Client: The target is a thioesterase superfamily protein from Pseudomonadota.

Target sequence: MRRAIVKVETQSEAQFHDIDPMNIVWHGNYPRFFELGRVKLLDEIAYGYEEMKASGFAWPVIEMNIRYAHPIVLREKIIIVAGLTEWENRLKIDFEIRNKETNKRLCKAYTTHVAVDIKTNNMLWETPDVFRKKLEPFLK

Starting nanobody: QLQLVESGGGLVQAGGSMRLSCAASGTIANLIVGWHRQAPGKQRELVARIILIVEYYDDSVKGRFTISRDNTKNTVYLQMNSLKVEDTAVYYCAATHPLYRKGGSDGYQYWGQGTQVTVSS

Predicted starting complex, target first:
Amino acid sequence: MRRAIVKVETQSEAQFHDIDPMNIVWHGNYPRFFELGRVKLLDEIAYGYEEMKASGFAWPVIEMNIRYAHPIVLREKIIIVAGLTEWENRLKIDFEIRNKETNKRLCKAYTTHVAVDIKTNNMLWETPDVFRKKLEPFLK
Amino acid sequence: QLQLVESGGGLVQAGGSMRLSCAASGTIANLIVGWHRQAPGKQRELVARIILIVEYYDDSVKGRFTISRDNTKNTVYLQMNSLKVEDTAVYYCAATHPLYRKGGSDGYQYWGQGTQVTVSS
Repeated sequence: MRRAIVKVETQSEAQFHDIDPMNIVWHGNYPRFFELGRVKLLDEIAYGYEEMKASGFAWPVIEMNIRYAHPIVLREKIIIVAGLTEWENRLKIDFEIRNKETNKRLCKAYTTHVAVDIKTNNMLWETPDVFRKKLEPFLK
Repeated sequence: QLQLVESGGGLVQAGGSMRLSCAASGTIANLIVGWHRQAPGKQRELVARIILIVEYYDDSVKGRFTISRDNTKNTVYLQMNSLKVEDTAVYYCAATHPLYRKGGSDGYQYWGQGTQVTVSS
């Protein structure tokens, strides 16, 4: 994540609905935590959900990679770190989940998104200008 | 193979409302989903498209039609309000993966069989 041009943190806590029968966060619920970080990251660059809708581009996930370094237990307080690491052809966000108290790394992940022009149904090879303009303050 | 089944079509008076449903046999969460329609003797045309939170509407239906989805039910809806005789057509649901490259606005991997909507004056 050291190559991130924008990096944000947010806090959360594992809830009862996140937990599997083994009293740990079910492996399929981790994307919900990533979404919290993603929302904050996109808001930081002023390209949140309302801006995306207005721009006419959707950003579906085409790749997700998750490494489960340590189980997350019920009521564990966590820090979710999200960093923008690629932006020229794809939008790539790196994630890290840490225990809030000990700073122990619990999870490392990334998602890769592609821009789709909803009007034409075309997938873009390069990210659109409206997105790149939002990044200009962070590239200096 | 994803299957799409449209329902909710029928006869409605002009000015009325109708909701179409497109039930998918699997997840549609990250798919591009579109409603298209074909009137007799005309080419099939895009009505509305949705992916994630982004919606697009043809100018002829903008403000009257709303596309939405329920990912827990793998279903996409088309709410049609203030219906006009010109809206009479067979309505098709279509879906495709964003990386699918067949070209053009009609480059969808999966199509439903269609549902008839007839608007009478």

Consultant: All structures here are computer models, and the binding effects are predicted from them rather than measured.

Client: Numbering each chain sequentially, what does the nanobody substitution I53E do in the first trial?

Consultant: Predicted binding is essentially unchanged, so the starting design stays. Ile53, in CDR2, rests against target Tyr49 and Lys53. Glutamate keeps the Tyr49 contact and adds a backbone hydrogen bond to it, but loses Lys53, while binder Val54 loses target Gly56. These changes may cancel out.

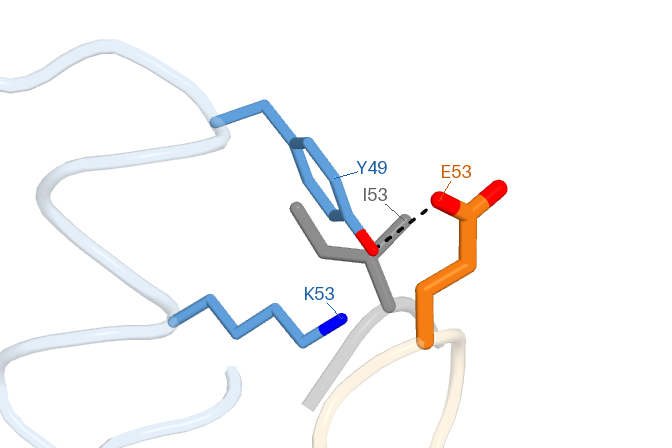
I53E beside target Tyr49 and Lys53, with the old side chain gray, the new one orange and target residues blue. In every panel, a dashed line is a polar contact in that particular model; the text follows the consensus of the predictions, so the two can differ.

Client: What about Y56E, also in CDR2?

Consultant: The variant is predicted to bind more weakly and is set aside. Binder Tyr56 lies against target Ile118 and Lys119, whose nonpolar parts probably suit a ring better than a carboxylate. The variant cannot be placed reliably, so its contacts are unknown.

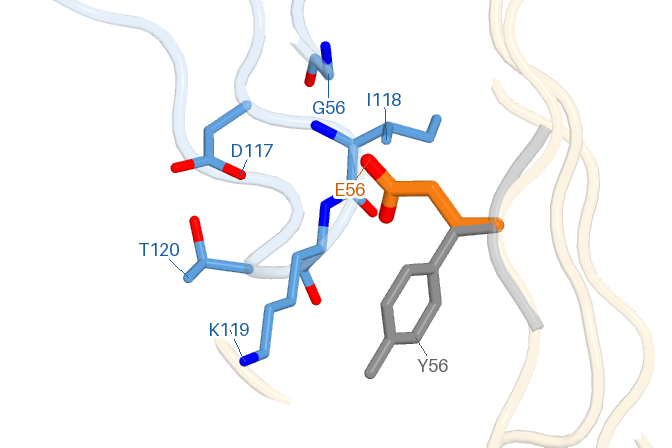
Y56E laid onto the earlier design's pose, near target Asp117, Ile118 and Lys119.

Client: And I51M together with V54S?

Consultant: This pair is inferior by the score and is dropped. In CDR2, Ile51 touches target Ala58, Pro60 and Ile118, while Val54 meets target Gly56, Phe57, Ala58 and Ile118. A flexible methionine and a polar serine might fit this nonpolar patch poorly, but the new arrangement is uncertain and neither can be blamed alone.

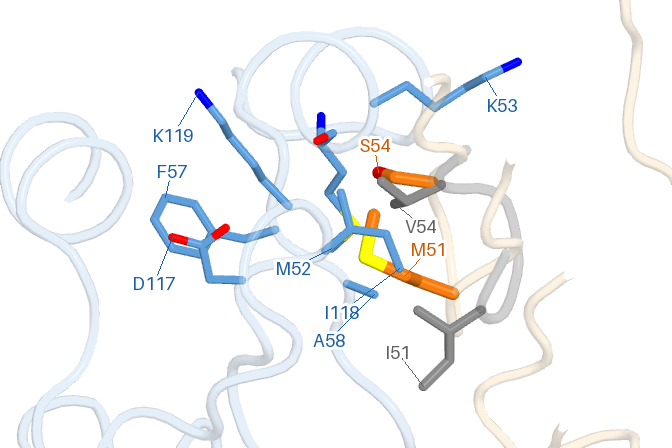
I51M and V54S laid onto the earlier design's pose, near target Phe57, Ala58 and Ile118.

Client: How does R49Y fare?

Consultant: Predicted binding is reduced, so Arg49 stays. This CDR2 arginine hydrogen-bonds to the backbone of target Ile118 and Lys119 and leans against Ile118 and Asn121. Tyrosine probably cannot reproduce those bonds, though there is no dependable model of its contacts.

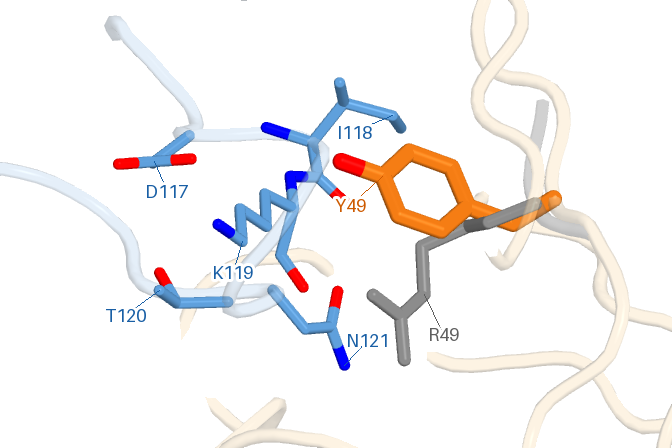
R49Y laid onto the earlier design's pose, near target Ile118, Lys119 and Asn121.

Client: What happens with Y56A?

Consultant: It is expected to be a weaker binder and is not kept. Its placement is uncertain, but alanine lacks the ring that covers target Ile118 and Lys119. Since it adds no charge, losing the tyrosine itself seems to matter.

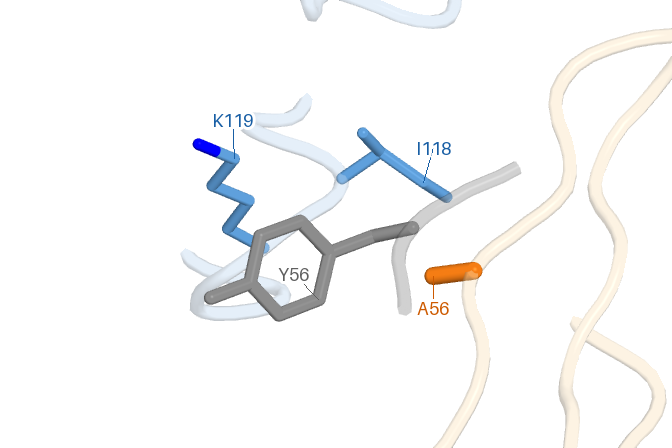
Y56A beside target Ile118 and Lys119.

Client: What about I53F with K102R?

Consultant: This variant is predicted to bind more tightly and becomes the best design so far. Phe53 keeps isoleucine's contacts with target Tyr49 and Lys53 and also reaches Met52 in that helix. At CDR3 position 102, neither lysine nor arginine touches the target consistently. The larger ring is the likelier cause, although this trial does not separate the two.

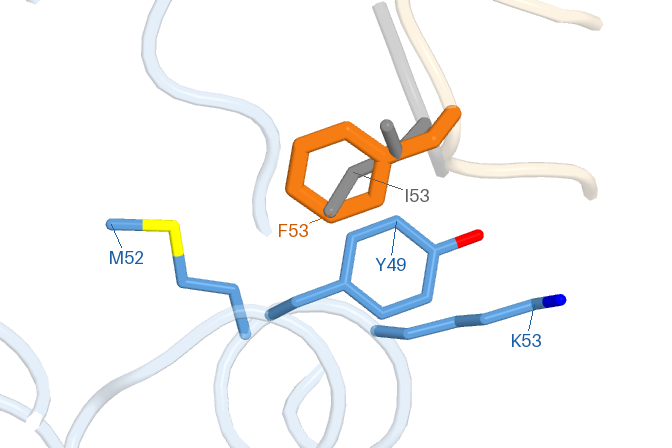
I53F beside target Tyr49, Met52 and Lys53.

Client: How does Y56A behave on this background?

Consultant: It is predicted to bind far worse than the best design so far, so tyrosine stays. No trustworthy arrangement emerges, and the two retained substitutions apparently cannot make up for removing the ring from target Ile118 and Lys119.

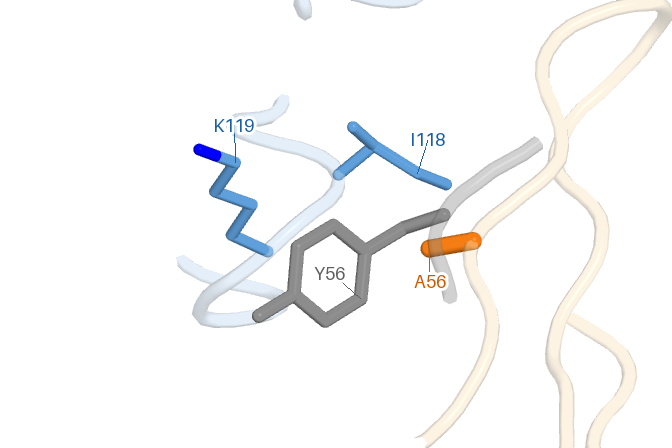
Y56A with target Ile118 and Lys119.

Client: And F53I combined with Y56K?

Consultant: Predicted binding is greatly reduced, and both are discarded. The binder gives up the ring that reaches target Met52 and replaces Tyr56 with a positive charge that might repel target Lys119. The new contacts are unresolved, as is each substitution's share of the loss.

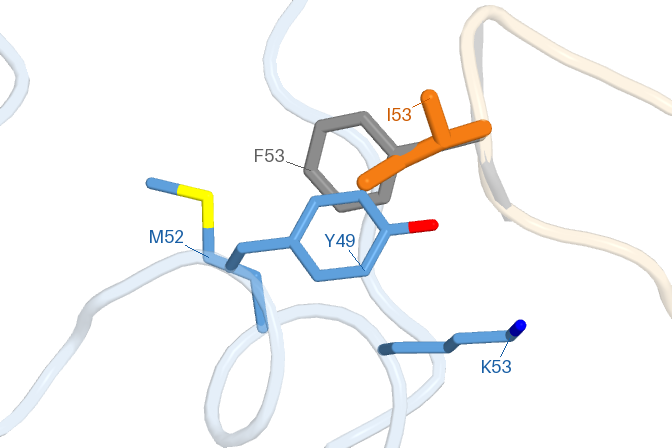
F53I laid onto the earlier design's pose, beside target Tyr49, Met52 and Lys53.

Client: What does I32L with Y56E give?

Consultant: The pair is far inferior by the score and is not carried forward. Ile32, in CDR1, touches target Asn121, but neither new side chain can be located with confidence. Y56E is unfavorable alone in the earlier trial, so this says little about leucine.

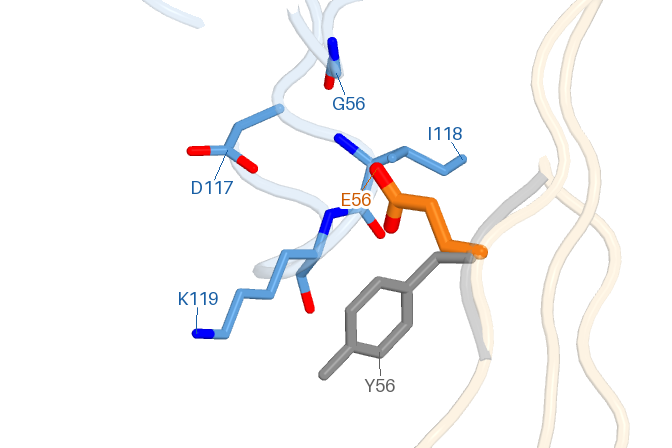
Y56E laid onto the earlier design's pose, with target Asp117, Ile118 and Lys119.

Client: How about E55D in CDR2?

Consultant: Predicted binding is improved, making this the best design so far. Glu55 only grazes target Ile118, whereas Asp55 forms a salt bridge with target Lys53. The charge is the same, so the shorter side chain probably positions it better.

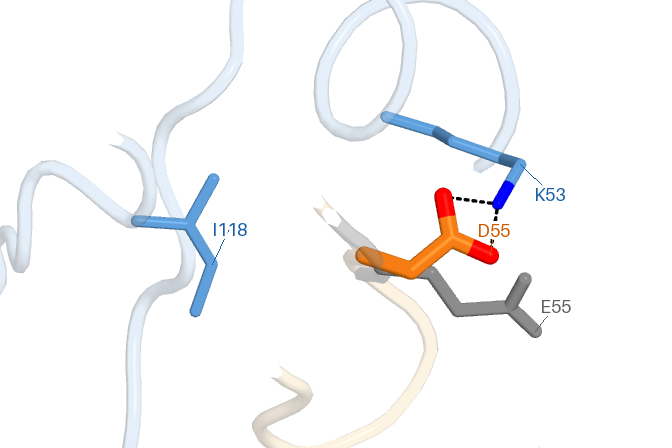
E55D beside target Lys53 and Ile118.

Client: And I51L?

Consultant: It is predicted to bind much more tightly and is carried forward. Leucine retains isoleucine's contacts with target Ala58, Pro60 and Ile118 and adds Val116. The two are the same size, but leucine branches farther from the backbone, which may fit this nonpolar surface more closely.

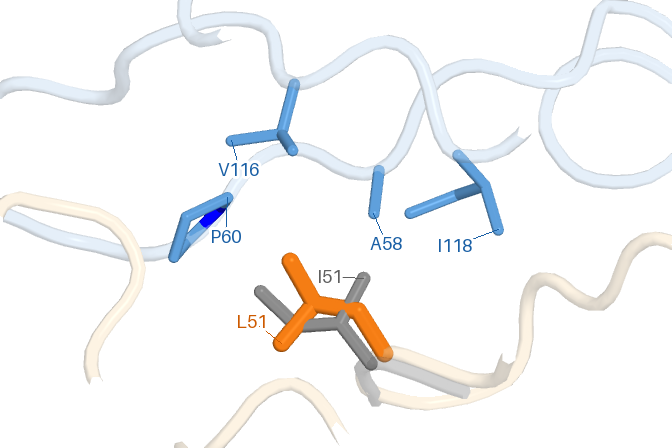
I51L among target Ala58, Pro60, Val116 and Ile118.

Client: What do P98F and G107S do together in CDR3?

Consultant: The variant is expected to be a stronger binder, and both are kept. Pro98 meets only target Pro60, while Phe98 also spreads over Ile62, Val114 and Val116, although binder Leu99 loses Ile62. Position 107 merely brushes target Asn121 before and after. Broader nonpolar contact plausibly explains the gain, but neither substitution is tested alone.

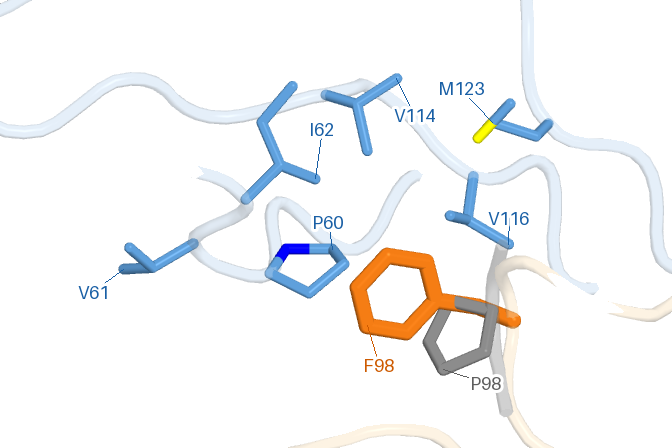
P98F among target Pro60, Ile62, Val114 and Val116.

Client: What about D55E with Y56D?

Consultant: That combination is predicted to bind far more weakly and is rejected. It replaces both the aspartate paired with target Lys53 and the ring lying against target Ile118 and Lys119. Both losses probably contribute, though the model is too uncertain to show new contacts.

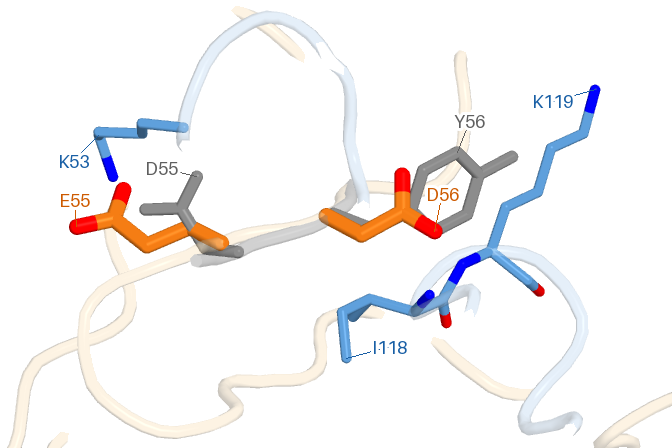
D55E and Y56D laid onto the earlier design's pose, near target Lys53, Ile118 and Lys119.

Client: How does S107Q compare?

Consultant: Predicted binding is about the same, so Ser107 remains. Either side chain makes only glancing contact with target Asn121, suggesting that this position contributes little.

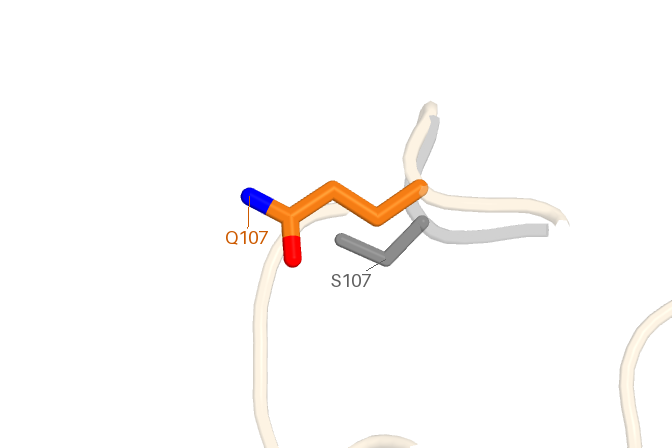
S107Q, with no target residue close enough to be drawn.

Client: And S105H, also in CDR3?

Consultant: Predicted binding is effectively unchanged, and the substitution is not adopted. Ser105 skims target Thr120 and Asn121, while histidine makes a backbone hydrogen bond to Asn121 and rests against Asn122. The contacts do not explain why this brings no gain.

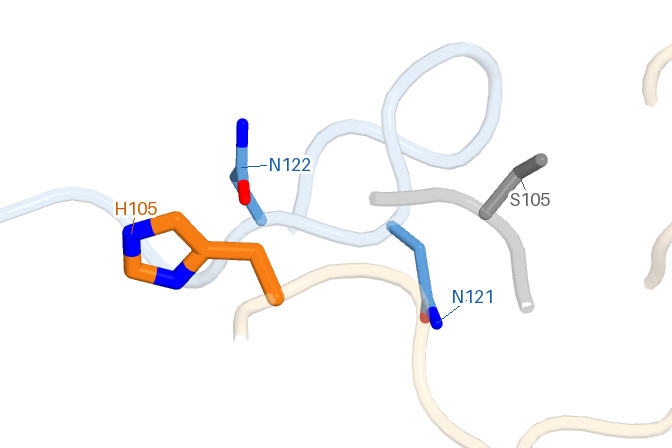
S105H near target Asn121 and Asn122, with the old binder laid onto the new pose.

Client: Which design is best overall?

Consultant: The one carrying I51L, I53F, E55D, P98F, K102R and G107S. It is predicted to bind far better than the start, and its interface is modelled with confidence.

Final sequence: QLQLVESGGGLVQAGGSMRLSCAASGTIANLIVGWHRQAPGKQRELVARILLFVDYYDDSVKGRFTISRDNTKNTVYLQMNSLKVEDTAVYYCAATHFLYRRGGSDSYQYWGQGTQVTVSS

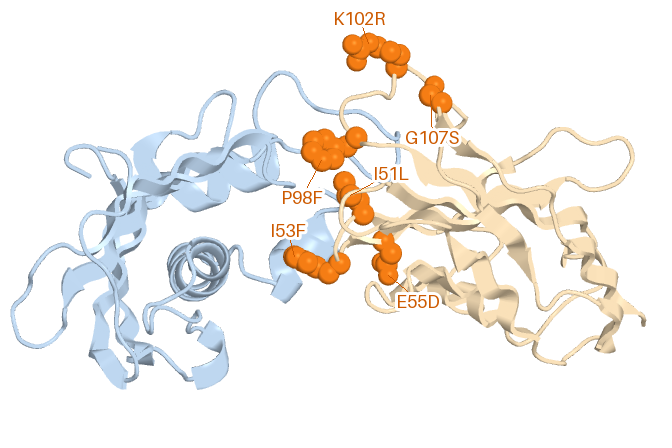
The whole final complex, with the target pale blue, the binder pale orange and side chains that differ from the start as orange spheres.

Client: What does this target want from a binder?

Consultant: The predictions favor close nonpolar contact from CDR2 and CDR3. That means leucine at binder position 51, against target Ala58, Pro60, Val116 and Ile118, supported by binder Leu52 and Val54. Phenylalanine appears to suit position 53, along the target helix, and position 98, over target Pro60, Ile62, Val114 and Val116, though each arrives with a second substitution.

They also favor precisely placed polar groups: Asp55 for target Lys53, and Arg49 for the backbone of target Ile118 and Lys119. Binder positions 105 and 107 tolerate the alternatives tried.

Keep binder Tyr56 against target Ile118 and Lys119, since every variant with alanine or a charged residue there is predicted to bind worse. Avoid R49Y and the I51M and V54S pair as well, and do not assume that an extra hydrogen bond will improve predicted binding.